Mutational analysis of an antibody Fv designed against a Panacea domain protein

The target was the antitoxin SocA-like Panacea domain-containing protein from Fusobacterium.

Target sequence: MFDAVQLAWFILRRCANSGTPISNLQLQKMLYFLQRANLQRENEALFFQNIRAWQFGPVVREVYYTFSVFSSLKIIPEDSDPNPVDIILEPFLLEEIDRRSTQRPWDLVDETHQKGGAWDIIFRDGLGNDKIIPLELIRNDG

Starting Fv, with heavy chain (HC) and light chain (LC) each numbered sequentially: VH: QVQLVQSGAEVKKPGASVKVSCKAFGYTFTYFSIHWVRQAPGQGLEWVGWINPKSGVTNYAQKFQGRVTMTRDTSISTAYMELSRLRSDDTAVYYCARIGPMIPGFAIWGQGTMVTVSS VL: DIQMTQSPSSVSASVGDRVTIACRASESVDRDLNWYQQRPGKAPQLLIYAANVLQSGVPSRFSGSGSGTDFTLTINSLQPEDFATYYCQQSYGDKITFGGGTKLEIK

Predicted structure:
Amino acid sequence: MFDAVQLAWFILRRCANSGTPISNLQLQKMLYFLQRANLQRENEALFFQNIRAWQFGPVVREVYYTFSVFSSLKIIPEDSDPNPVDIILEPFLLEEIDRRSTQRPWDLVDETHQKGGAWDIIFRDGLGNDKIIPLELIRNDG
Amino acid sequence: QVQLVQSGAEVKKPGASVKVSCKAFGYTFTYFSIHWVRQAPGQGLEWVGWINPKSGVTNYAQKFQGRVTMTRDTSISTAYMELSRLRSDDTAVYYCARIGPMIPGFAIWGQGTMVTVSS
Amino acid sequence: DIQMTQSPSSVSASVGDRVTIACRASESVDRDLNWYQQRPGKAPQLLIYAANVLQSGVPSRFSGSGSGTDFTLTINSLQPEDFATYYCQQSYGDKITFGGGTKLEIK
Repeated sequence: MFDAVQLAWFILRRCANSGTPISNLQLQKMLYFLQRANLQRENEALFFQNIRAWQFGPVVREVYYTFSVFSSLKIIPEDSDPNPVDIILEPFLLEEIDRRSTQRPWDLVDETHQKGGAWDIIFRDGLGNDKIIPLELIRNDG
Repeated sequence: QVQLVQSGAEVKKPGASVKVSCKAFGYTFTYFSIHWVRQAPGQGLEWVGWINPKSGVTNYAQKFQGRVTMTRDTSISTAYMELSRLRSDDTAVYYCARIGPMIPGFAIWGQGTMVTVSS
Repeated sequence: DIQMTQSPSSVSASVGDRVTIACRASESVDRDLNWYQQRPGKAPQLLIYAANVLQSGVPSRFSGSGSGTDFTLTINSLQPEDFATYYCQQSYGDKITFGGGTKLEIK
């Protein structure tokens, strides 16, 4: 089980190196989809931080505030930024990263907003703002 | 309470430089970029650039490249914008601004600093 | 750079009227479009973000719509405090740009 901030640096480096850098908004949706994929396939959480329901979909707060300084810009890690060389992901997770990195940011958001999905159940039109989305709901999403 | 407080009005001659400050209160200064936006009298809003207060990395609008320098002092949570070789058409109100904590738009603005360039 | 074109540049209207302000981007900005209200002598205030989401405290008579290149701000049943200048702004590109503004004046 990884630290989501270290996983975020891994994702950002991979996307930038592949020519498809992503923004903080895309990164949050990416973390959600990777967590869901790992819960569904390996029956195990990929990272230990909680996912919370915000206006524009699932968010890992710790990752959000690490990258909020970039506003809406695409994030390209510099050599001095963390390089988590110890992270080795299964091929299905790498494929998920690569596929999701080319999708429109708002399409990623809309996918997480599906009626009856994990985010929708918790957010409840704002009544559940910033509440934790339970892993069981994430596993059963989609 | 989150706010941005700017330095006072300046009157300058053509060819001089001006340095406007923007002090941040109520949040962790290195978590959010500081943007600078100006507005000439009777005119619209014009983005000047931004600074990443954690790294010091900047991005300037092409119009200001070579004349603007943005810096910060993290020990006092303050961003600076310096504009050199001033001309009369640089007369404007200069604002600093930041996004909201969960909001992608500029929800937080400084009060503005009037810079007047006249001979 | 992404150019933002607002129309009209000014509009005269009466209290109670419905007003629509248009904003067009030179290339797609997806939903990365914000609207600001500015009263004379004041800093701009965020009104709408992400094309159609109202900022906290903004009255429901304001609404935004659109995606891609074409966006609108609608004010239903104008109030006296709504006479101001309105700006759109894109945050899709690596450089921020604003529309030229629309001045809403009392008729």

All structures and binding outcomes came from computational prediction, and none was measured.

(1) The first design, HC M102Y + LC R31I, was predicted to bind far more weakly than the starting Fv, which remained the current lead. In CDR-H3, HC Met102 had packed against target Trp54, while LC Arg31 in CDR-L1 had lain against target Trp106 and formed a salt bridge with Asp110. The mutant could not be placed reliably, and the two effects could not be separated.

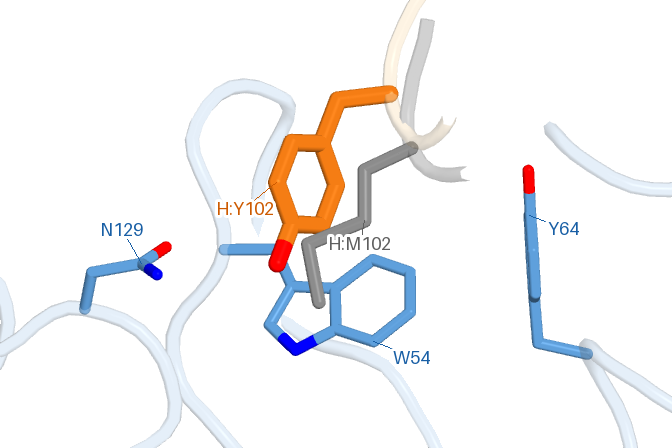
HC M102Y, with the old side chain in gray, the new one in orange, and target Trp54, Tyr64 and Asn129 in blue. Each close-up shows one of several predicted models, with close polar atoms joined by dashes; the text counts only contacts that most of the models share.

(2) When HC N52S + LC S91E was introduced, predicted binding weakened, and the pair was dropped. Shortening HC Asn52 in CDR-H2 removed most of its contact with target Val69. LC Glu91 in CDR-L3 kept the backbone hydrogen bond to target Ser72, although its added charge may have been poorly accommodated.

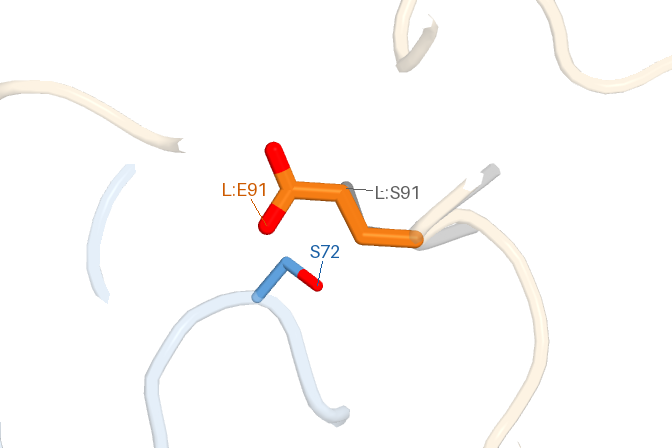
LC S91E beside target Ser72.

(3) The HC P104L variant, modelled with the target, appeared to be a stronger binder and became the current lead. The CDR-H3 proline had rested on target Phe56, whereas leucine reached Trp106. A longer hydrophobic side chain or a less constrained backbone may have suited this aromatic patch.

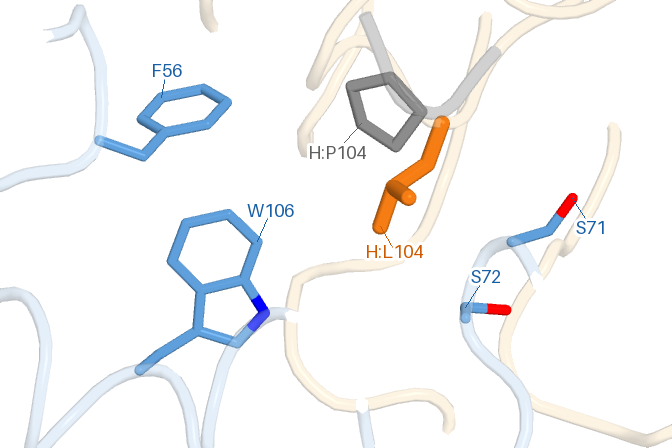
HC P104L among target Phe56, Ser71, Ser72 and Trp106.

(4) Evaluation of HC M102I + LC D32V predicted far weaker binding than for the current lead, which was retained. HC Met102 had contacted target Trp54 and Tyr64, with a backbone hydrogen bond to the latter, and LC Asp32 in CDR-L1 had hydrogen-bonded to target Trp106. No dependable complex emerged to show the new contacts.

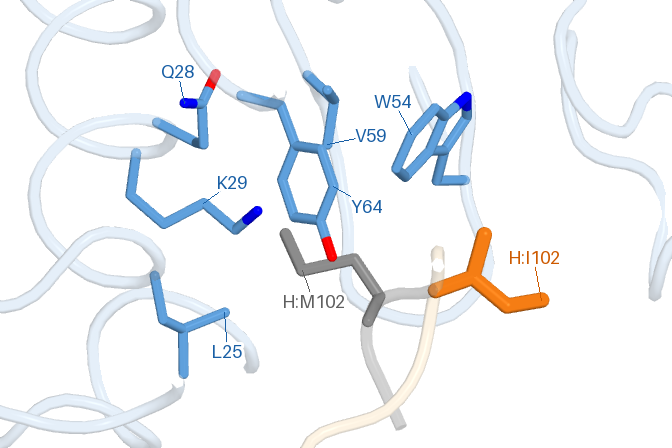
HC M102I with surrounding target residues, including Trp54, Val59 and Tyr64.

(5) When LC D32L was introduced alone, computed binding fell sharply, and the mutation was discarded. The binding geometry was again uncertain, but a leucine side chain cannot replace the hydrogen bond from aspartate to target Trp106. Together with the preceding design, this suggested a need for a polar acceptor here.

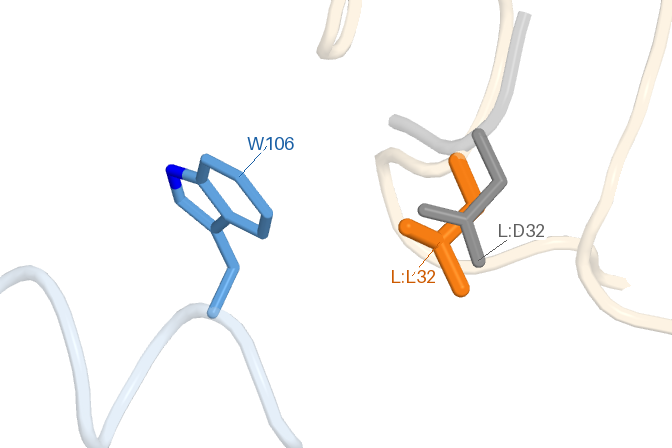
LC D32L next to target Trp106.

(6) Modelled in complex, HC S33A + LC I96Y appeared to bind more strongly, and both mutations were carried forward. In CDR-H1, HC Ala33 gave up the serine's hydrogen bond to the target Val69 backbone and only grazed Val69 and Ser71. In CDR-L3, where isoleucine had made no consistent contact, LC Tyr96 hydrogen-bonded to target Ser72. The new bond may have outweighed the loss, but neither mutation was tested alone.

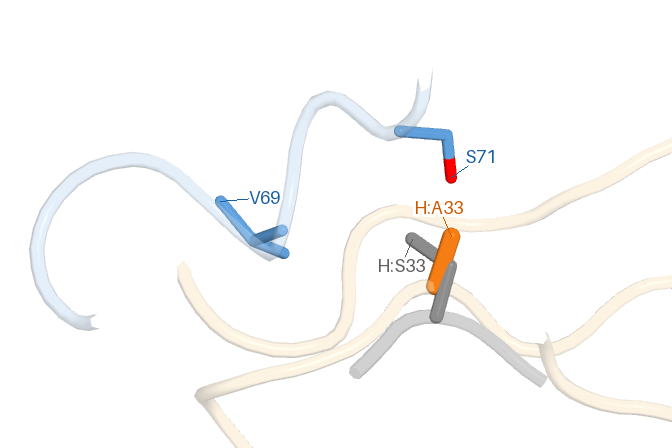
HC S33A near target Val69 and Ser71.

(7) HC F32M + LC S91Y was evaluated next and predicted to bind much more weakly than the current lead, so it was set aside. HC Met32 in CDR-H1 preserved the packing against target Ser68. LC Tyr91 kept the backbone hydrogen bond to target Ser72 and also packed against it, while HC His35 gained a hydrogen bond to target Ser71. These contacts did not explain the decline.

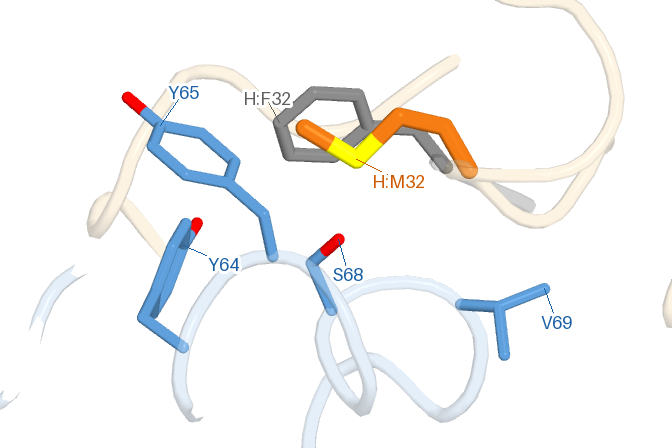
HC F32M with target Tyr64, Tyr65, Ser68 and Val69.

(8) Introducing LC D30I + LC Y49I greatly weakened predicted binding, and the current lead stood. LC Asp30 in CDR-L1 had formed a salt bridge with target Arg104 and touched Trp106, whereas isoleucine made no lasting contact. In the framework, LC Ile49 still met target Phe56. The lost charge, the lost aromatic ring or both may have been responsible.

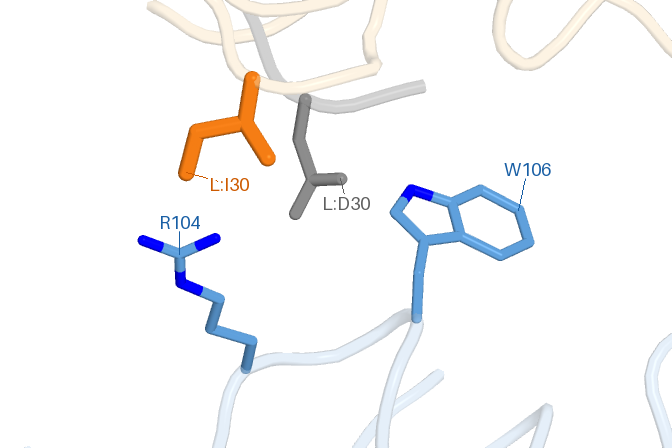
LC D30I alongside target Arg104 and Trp106.

(9) The modelled HC I99D variant appeared to be a weaker binder and was not kept. This CDR-H3 position exchanged packing against target Ser71 for a hydrogen bond to it. That bond probably did not repay the cost of stripping water from a carboxylate.

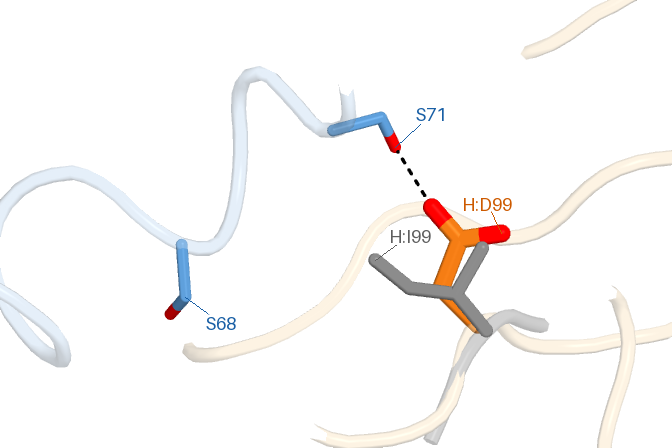
HC I99D near target Ser68 and Ser71.

(10) On evaluation, HC P101N + HC L104I was predicted to bind about as strongly as the current lead, which stayed in place. HC Pro101 in CDR-H3 had only brushed target Tyr64 and Tyr65, whereas asparagine packed against Tyr65 and hydrogen-bonded to it. HC Leu104 had by now settled on target Phe56, and isoleucine met Trp106 instead. LC Arg31 also gained a hydrogen bond to the target Trp106 backbone, yet the added polar contacts brought no evident net benefit.

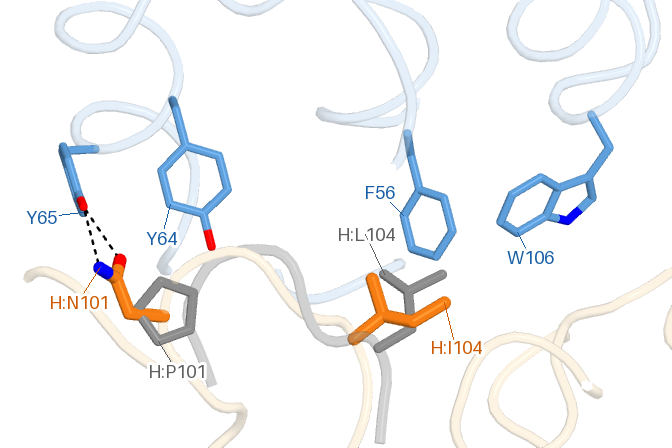
HC P101N + HC L104I with target Phe56, Tyr64, Tyr65 and Trp106.

(11) When HC P101I + LC N52S was introduced, predicted binding improved, and this design became the current lead. HC Ile101 replaced the proline's glancing contact with packing against target Trp54 and Tyr64, and HC Met102 additionally reached target Phe56. LC residue 52 in CDR-L2 had no stable target contact before or after. Better hydrophobic coverage by CDR-H3 was therefore the likelier explanation, although no design isolated it.

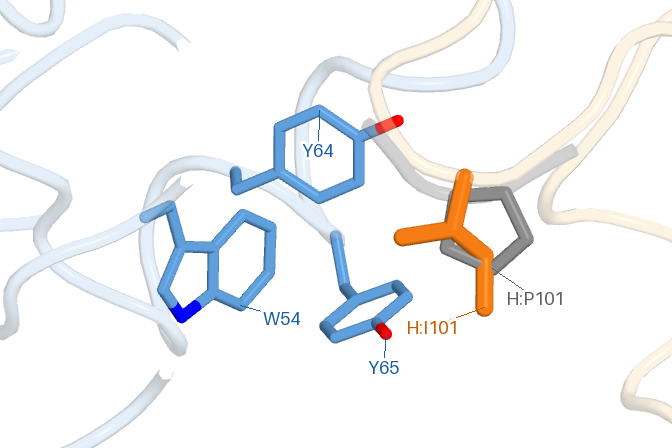
HC P101I beside target Trp54, Tyr64 and Tyr65.

(12) The HC Y31R variant seemed no different as a binder in the modelled complex and was not adopted. Like tyrosine, arginine at this CDR-H1 position lay against target Tyr65 and hydrogen-bonded through its backbone to Ser68 and Val69. Reliance on the main chain plausibly explained the tolerance.

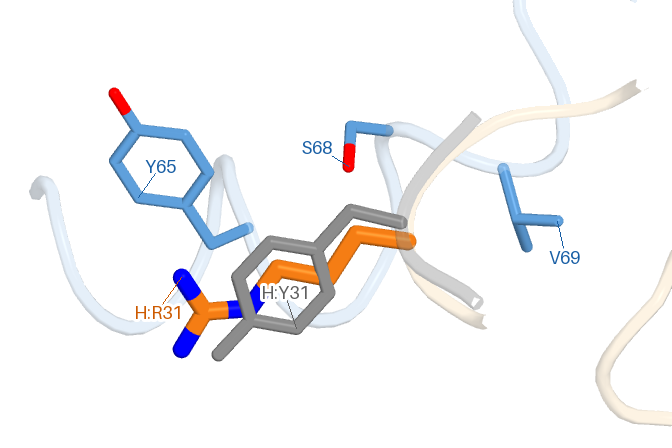
HC Y31R with target Tyr65, Ser68 and Val69.

(13) Evaluation of HC L104Y + LC Y96Q predicted binding similar to that of the current lead, which was kept. HC Tyr104 packed against target Ser71 and Ser72, as leucine now did. LC Tyr96 had come to touch those serines only lightly, so their loss as contacts with glutamine probably cost little. Elsewhere, HC Met102 reached target Leu25, and LC Tyr49 hydrogen-bonded to target Gln55.

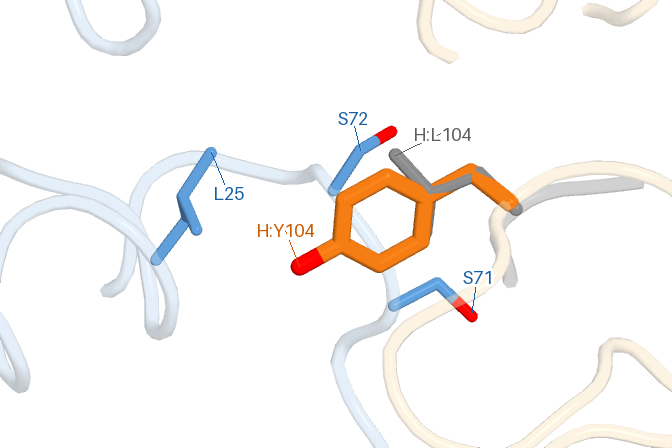
HC L104Y among target Leu25, Ser71 and Ser72.

(14) With HC N52W + HC M102V introduced, computed binding was greatly weakened, and the pair was rejected. HC Asn52 had rested on target Val69, and HC Met102 on target Trp54, Phe56 and Tyr64. Tryptophan may have been too bulky or valine too short, but no trustworthy model of the complex was obtained.

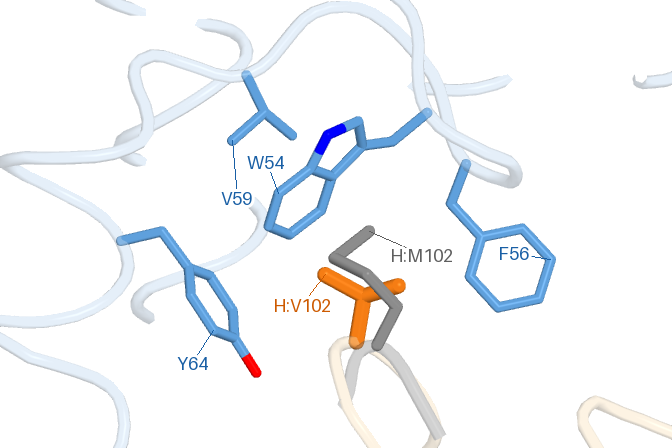
HC M102V with target Trp54, Phe56, Val59 and Tyr64.

The best design overall was design 11, carrying HC S33A + HC P101I + HC P104L + LC N52S + LC I96Y. Its interface was modelled with confidence, and it was predicted to bind far more strongly than the starting Fv.

Final sequence: VH: QVQLVQSGAEVKKPGASVKVSCKAFGYTFTYFAIHWVRQAPGQGLEWVGWINPKSGVTNYAQKFQGRVTMTRDTSISTAYMELSRLRSDDTAVYYCARIGIMILGFAIWGQGTMVTVSS VL: DIQMTQSPSSVSASVGDRVTIACRASESVDRDLNWYQQRPGKAPQLLIYAASVLQSGVPSRFSGSGSGTDFTLTINSLQPEDFATYYCQQSYGDKYTFGGGTKLEIK

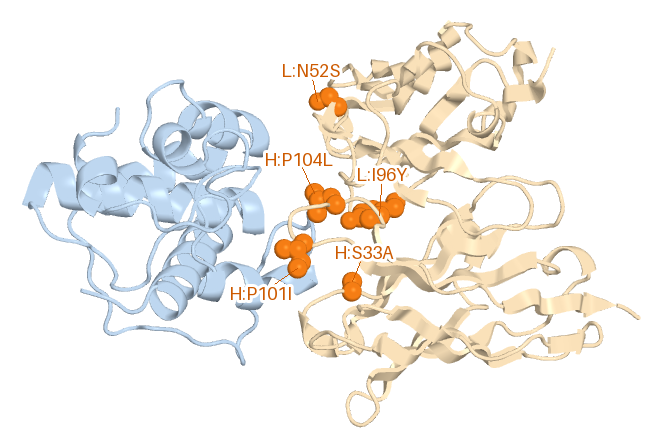
The final complex, with the target in pale blue, the Fv in pale orange and side chains that differ from the start as orange spheres.

The predictions favored hydrophobic CDR-H3 side chains: HC Ile101 and Met102 on the aromatic surface around target Trp54 and Tyr64, and HC Ile99 against target Ser71. At HC position 104, leucine was preferred to proline, while isoleucine and tyrosine were tolerated within paired mutations. Around target Trp106, the models favored a charged CDR-L1, most clearly LC Asp32, together with LC Asp30 and the LC Arg31 salt bridge to target Asp110. LC Tyr49, Ala50 and Val53 covered target Phe56, and HC position 31 supplied backbone hydrogen bonds with either tyrosine or arginine.

The predictions argued against a hydrophobic residue at LC position 32 and aspartate at HC position 99. Every design replacing HC Phe32, Asn52 or Met102, or LC Asp30, Arg31, Tyr49 or Ser91, also fared worse, although that evidence came only from paired mutations.